The target was PexRD54, a WY domain-containing RxLR effector from the plant pathogen Phytophthora. Its binding site was a mostly helical surface, with a hydrophobic middle bordered by charged and polar side chains.

Target sequence: MMKTVREYYHDISLVDMIVSAMKASSTEKIAKRMELELFRNWHAVSHKTPDDIFQILELDEAGSMLLASPLLDMWIRYLTAFNKQTPSEKTSIIGTFLKYYDESELSQMIITAKGNTNTEKLASNLEDALSLYKNS

The starting design was a minibinder of 91 residues: SAGLYLALSEILLDEIETDPEARRFLVRMAVSVMRNFLGDPLPGDDSPEVREIKRFLQRVSDQLDAGDEEALSEETVERLQEYYEVLRASV

At the start, the binder's first helix laid L4, L8, I11 and L12 across a patch that included target L14, I30, M34 and L38, while its second helix covered target M17. All structures and outcomes described here came from computational prediction rather than measurement, and real binding may differ. Each round edited the parent, meaning the best design up to that point.

Round 1 changed N to M at position 36, in the binder's second helix, and predicted binding became far stronger. The asparagine had only grazed target H10 and M17, whereas the methionine settled against H10 and L14. Binder Y5 also gained a hydrogen bond to target H10. A long, flexible, nonpolar side chain probably suited this ring and leucine better than a short amide, which is costly to remove from water. This design became the parent.

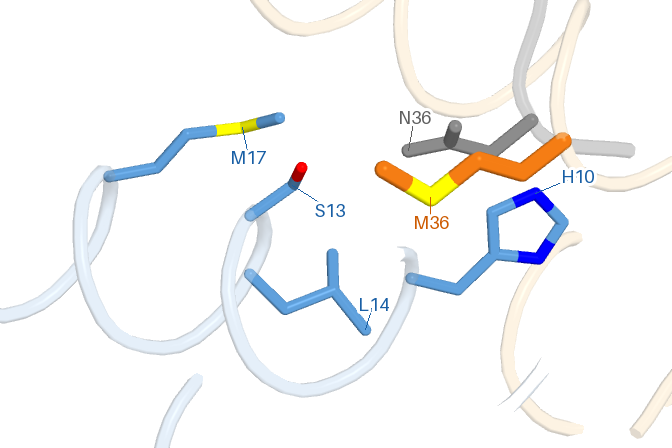
N to M at position 36, with the old side chain in gray, the new one in orange, and target H10, S13, L14 and M17 in blue. Only one of the repeated predictions is pictured each time, with dashes for its possible hydrogen bonds; the discussion ignores those that don't recur across predictions.

In round 2, Y to S at position 5 gave a far poorer predicted binder. From the first helix, the tyrosine had rested on target H10 and hydrogen-bonded to it, but serine made no lasting contact. Binder M36 shifted from target H10 toward M17, and binder S1 lost its hydrogen bond to target N41. Serine kept a hydroxyl group but was probably too short to fill the space beside the histidine. Y5 was retained.

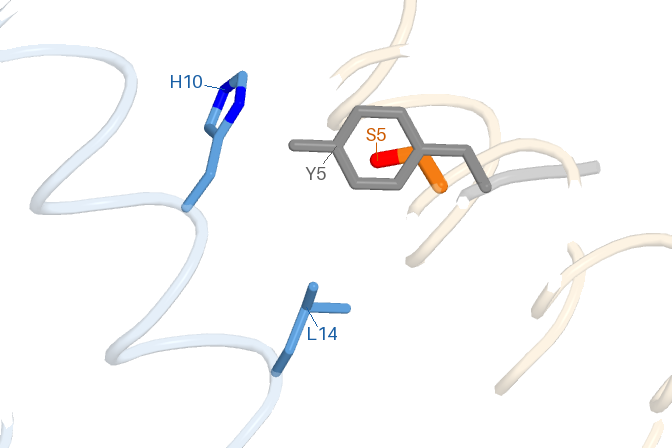
Y to S at position 5, shown with target H10 and L14.

Round 3 tried L to H at position 12, and computed binding went down sharply. The leucine, on the first helix, had lain against target M34 in the hydrophobic middle of the site. The variant could not be placed reliably on the target, so there were no new contacts to interpret. A polar ring was plausibly a poor partner for the methionine, and the parent stayed as it was.

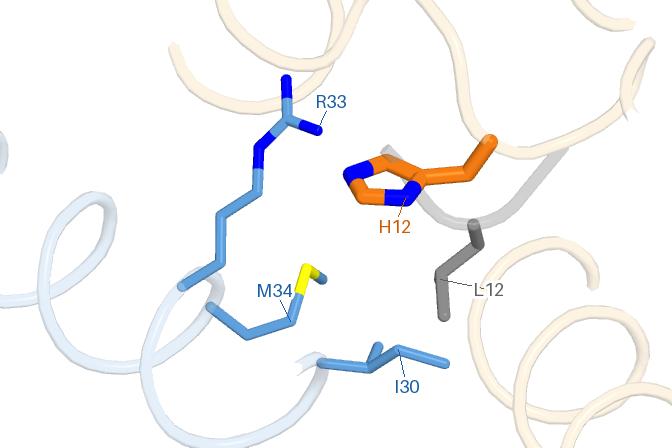
L to H at position 12, shown with target I30, R33 and M34.

The edit in round 4 was L to A at position 4, which ranked far worse. Near the start of the first helix, the leucine had touched target E37, L38 and N41. With alanine, no dependable arrangement of the complex emerged. Alanine favors helices, so the likelier cause was that its lone methyl group could not cover the surface that leucine had buried. The edit was dropped.

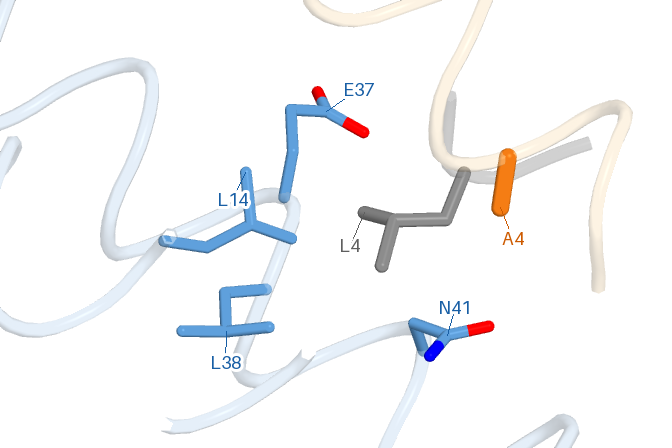
L to A at position 4, alongside target L14, E37, L38 and N41.

Round 5 changed G to D at position 39 and produced a better predicted binder. The glycine, on the second helix, had hardly reached target R6. Aspartate lay against both R6 and H10 and formed a hydrogen bond to H10, while neighboring binder D40 gained a salt bridge to R6. A carboxylate probably suited this edge of the site, where the target offered a positive charge and hydrogen bond donors. D39 was carried forward with M36.

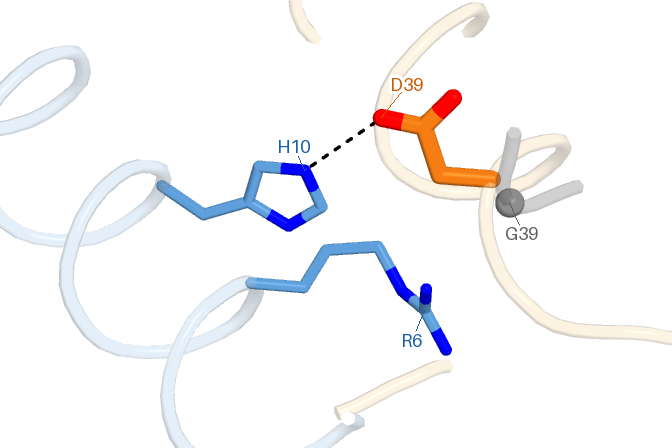
G to D at position 39, with target R6 and H10.

In round 6, S to Q at position 9 left predicted binding about the same. Neither side chain kept up a contact with the target. Although this position belonged to the first helix, it apparently lay outside the interface, where exchanging one polar group for another mattered little. The parent kept S9.

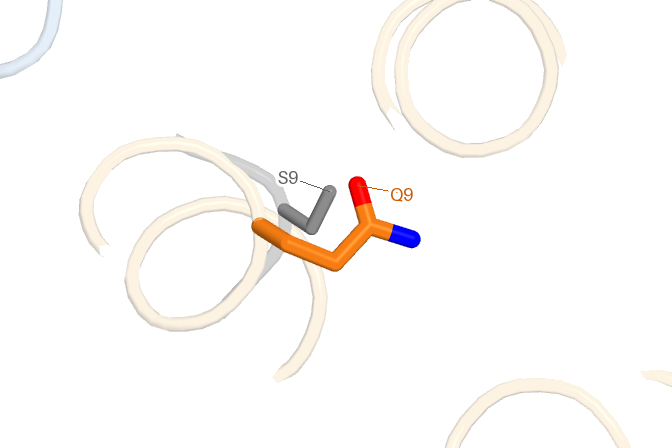
S to Q at position 9, with no target residue near enough to be drawn.

Round 7 combined M to I at position 36 with D to L at position 39, and predicted binding was far weaker. Isoleucine still touched target H10 but lost the methionine's contact with L14. Leucine kept none of the aspartate's interactions with target R6 and H10, and the hydrogen bond from binder Y5 to H10 also disappeared. Shorter reach at one position and a missing carboxylate at the other could both have contributed, but their shares could not be separated. Neither edit was kept.

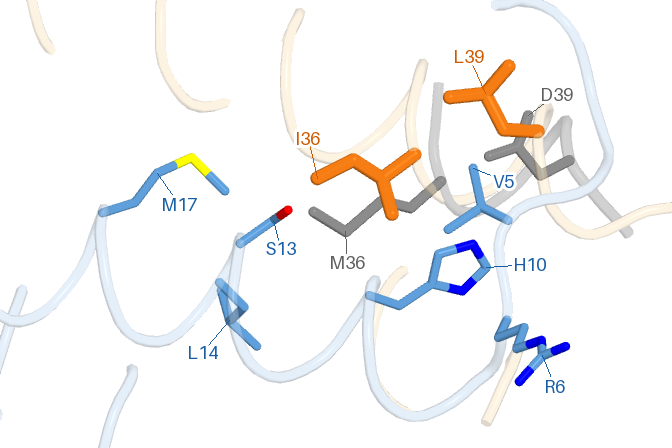
M to I at position 36 and D to L at position 39, with target residues including R6, H10, L14 and M17.

Round 8 paired L to V at position 8 with L to M at position 12, a combination expected to hurt binding greatly. Binder L8 had spanned target L14, M34 and E37, and valine no longer reached E37. The new methionine kept its predecessor's contact with target M34 and added I30. Among other shifts, binder Y5 lost its hydrogen bond to target H10, and binder M36 moved from target L14 to S13. Both edits preserved hydrophobic character, which suggested that shape also mattered here, though neither could be blamed alone. Both leucines stayed.

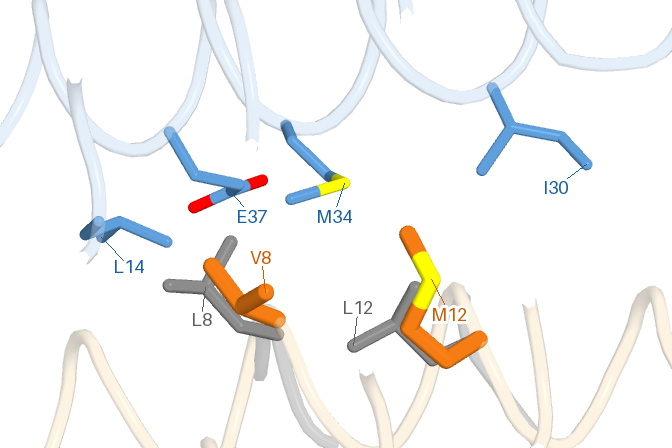
L to V at position 8 and L to M at position 12, with target L14, I30, M34 and E37.

In round 9, D to N at position 19 came with F to N at position 25, and computed binding went up. In the binder's loop, D19 had only brushed target S26, whereas N19 hydrogen-bonded to its backbone. On the second helix, F25 had leaned on target T27, and N25 made no persistent contact. Binder E21 and V33 gained contacts with target S26 and M17, respectively, while binder L26 and M29 lost theirs with I30 and M34. The gain may have come from the new hydrogen bond, from a resettling once the bulky ring was gone, or from both. The two edits entered the parent together.

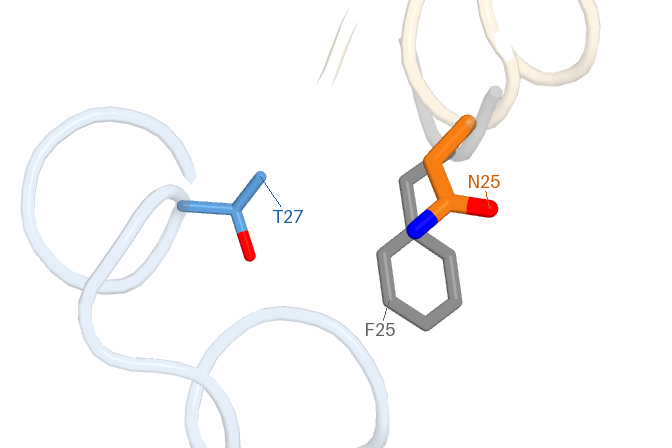
F to N at position 25, shown with target T27.

Round 10 changed V to Y at position 33, and the design ranked worse. Valine had touched only target M17. Tyrosine reached L14, M17 and M34 and hydrogen-bonded to the backbone of L14, and further contacts appeared elsewhere. These gains did not explain the outcome, although burying a large ring and its hydroxyl may have carried a cost. V33 remained.

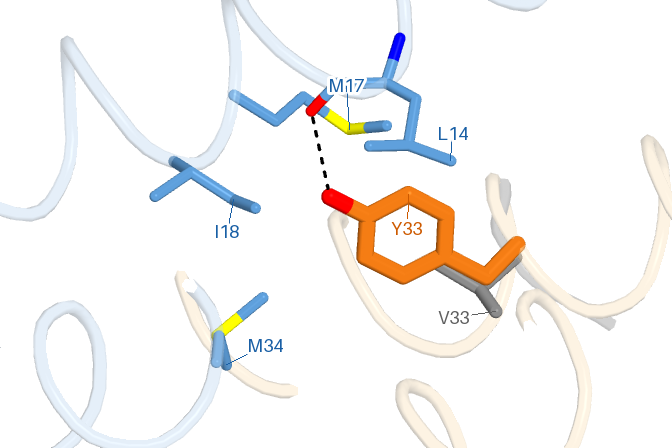
V to Y at position 33, with target L14, M17, I18 and M34.

With I to Y at position 11, round 11 ranked about level with the parent. Isoleucine had lain across target I30, R33 and E37. Tyrosine gave up I30, kept the other two and added a hydrogen bond to E37. The polar gain may have offset the hydrophobic loss, and the parent kept I11.

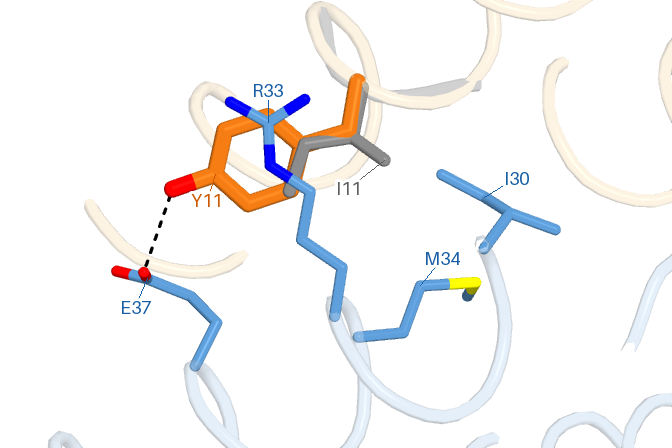
I to Y at position 11, alongside target I30, R33, M34 and E37.

Round 12 tried A to K at position 7, with little change in computed binding. Alanine had scarcely met target E37, and the longer lysine rested against it. Despite their opposite charges, no salt bridge appeared, and any benefit was perhaps spent on restraining the flexible lysine. The edit was not carried forward.

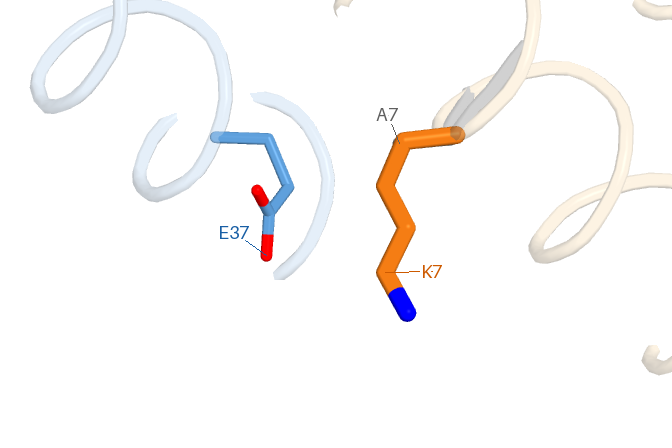
A to K at position 7, with target E37.

Round 13 joined I to W at position 11 with N to Q at position 19, and predicted binding held roughly steady. Tryptophan touched target R33 and E37 but not I30, much as tyrosine had. Glutamine lost the backbone hydrogen bond and only skimmed target S26. Position 11 thus seemed to accept large rings, and the loop's hydrogen bond seemed dispensable, at least in this pairing. The parent was unchanged.

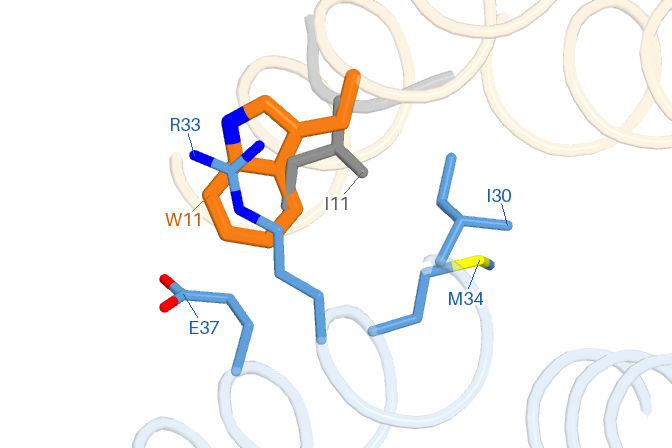
I to W at position 11, shown with target I30, R33, M34 and E37.

In round 14, M to W at position 29 was expected neither to help nor to hurt appreciably. Methionine had contacted target M17, and tryptophan extended that contact to A21 and T27. Binder A7 and I11 also picked up target E37 and M34, respectively. There appeared to be room for the ring, but the wider contact brought no clear advantage, and M29 stayed.

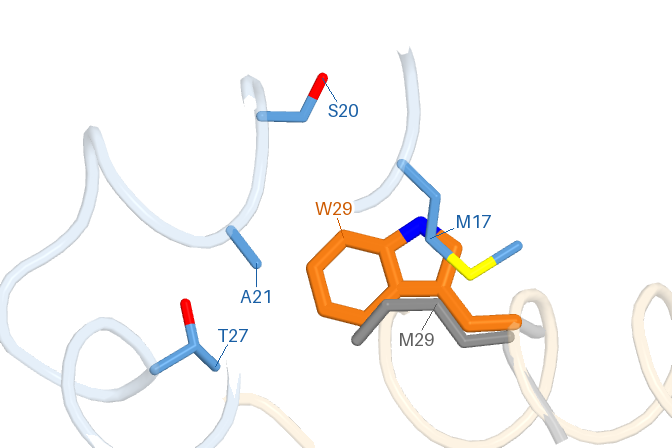
M to W at position 29, with target M17, S20, A21 and T27.

Round 15 made two edits, D to E at position 14 and T to E at position 18, and the design ranked about the same. Neither original residue had engaged the target consistently. Binder E14 came just within reach of target R33, and E18 remained free. The glutamates probably faced mostly water, and neither was adopted.

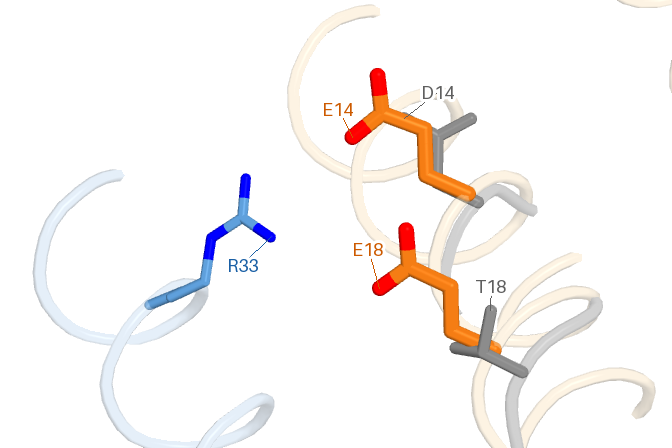
D to E at position 14 and T to E at position 18, with target R33.

Round 16 changed Y to M at position 5, giving a predicted binder comparable to the parent. Methionine lost the tyrosine's hydrogen bond to target H10 but still lay against that residue and also reached L14. Set beside the serine variant, this suggested that enough bulk to cover H10 mattered more than a hydroxyl group. The parent kept Y5.

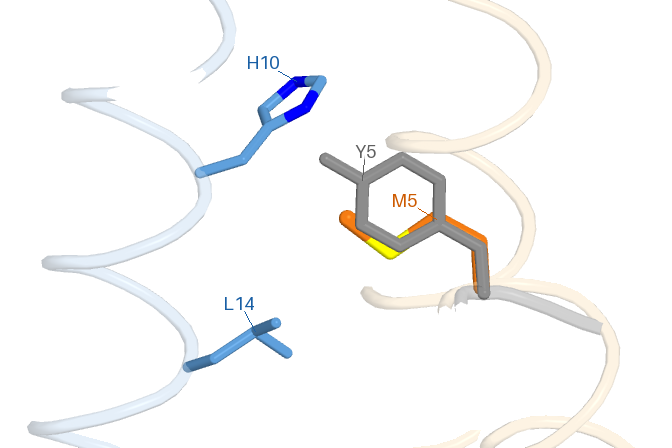
Y to M at position 5, alongside target H10 and L14.

The best design overall came from round 9. It carried N to M at position 36, G to D at position 39, D to N at position 19 and F to N at position 25. It ranked far better than the start, and its interface was predicted with confidence.

Its sequence: SAGLYLALSEILLDEIETNPEARRNLVRMAVSVMRMFLDDPLPGDDSPEVREIKRFLQRVSDQLDAGDEEALSEETVERLQEYYEVLRASV

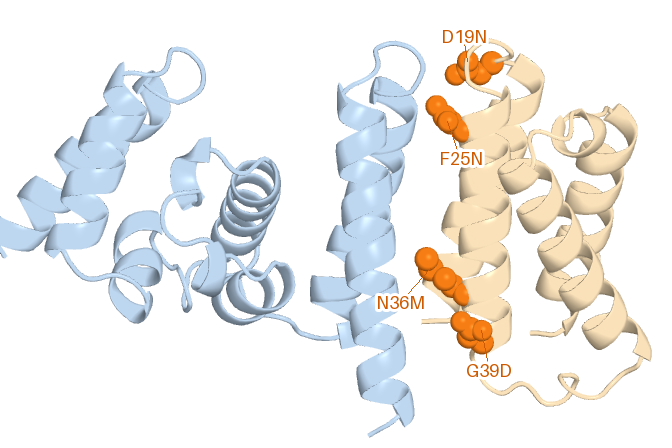
The whole final complex, with the target in pale blue, the binder in pale orange and the side chains that differ from the start as orange spheres.

Against this target, the predictions favored a row of binder leucines at positions 4, 8 and 12, covering target L14, M34, E37 and L38. Around target H10, they favored a sizeable side chain at position 5, either tyrosine or methionine, together with methionine at 36 to reach L14 and aspartate at 39 beside R6. Asparagines at 19 and 25 were favored as a pair near the target's S26 and T27 loop. Binder positions 11 and 29 accepted large aromatic rings, and the polar edits at 7, 9, 14 and 18 made little difference.

The predictions argued against shrinking binder position 4 or 5, placing histidine at 12, or replacing the compact valine at 33 with tyrosine. They also disfavored valine at 8 combined with methionine at 12, and isoleucine at 36 combined with leucine at 39. Stronger predicted binding went with well-fitted nonpolar side chains in the middle of the site and suitable polar partners at its edges, while extra contacts alone were not enough.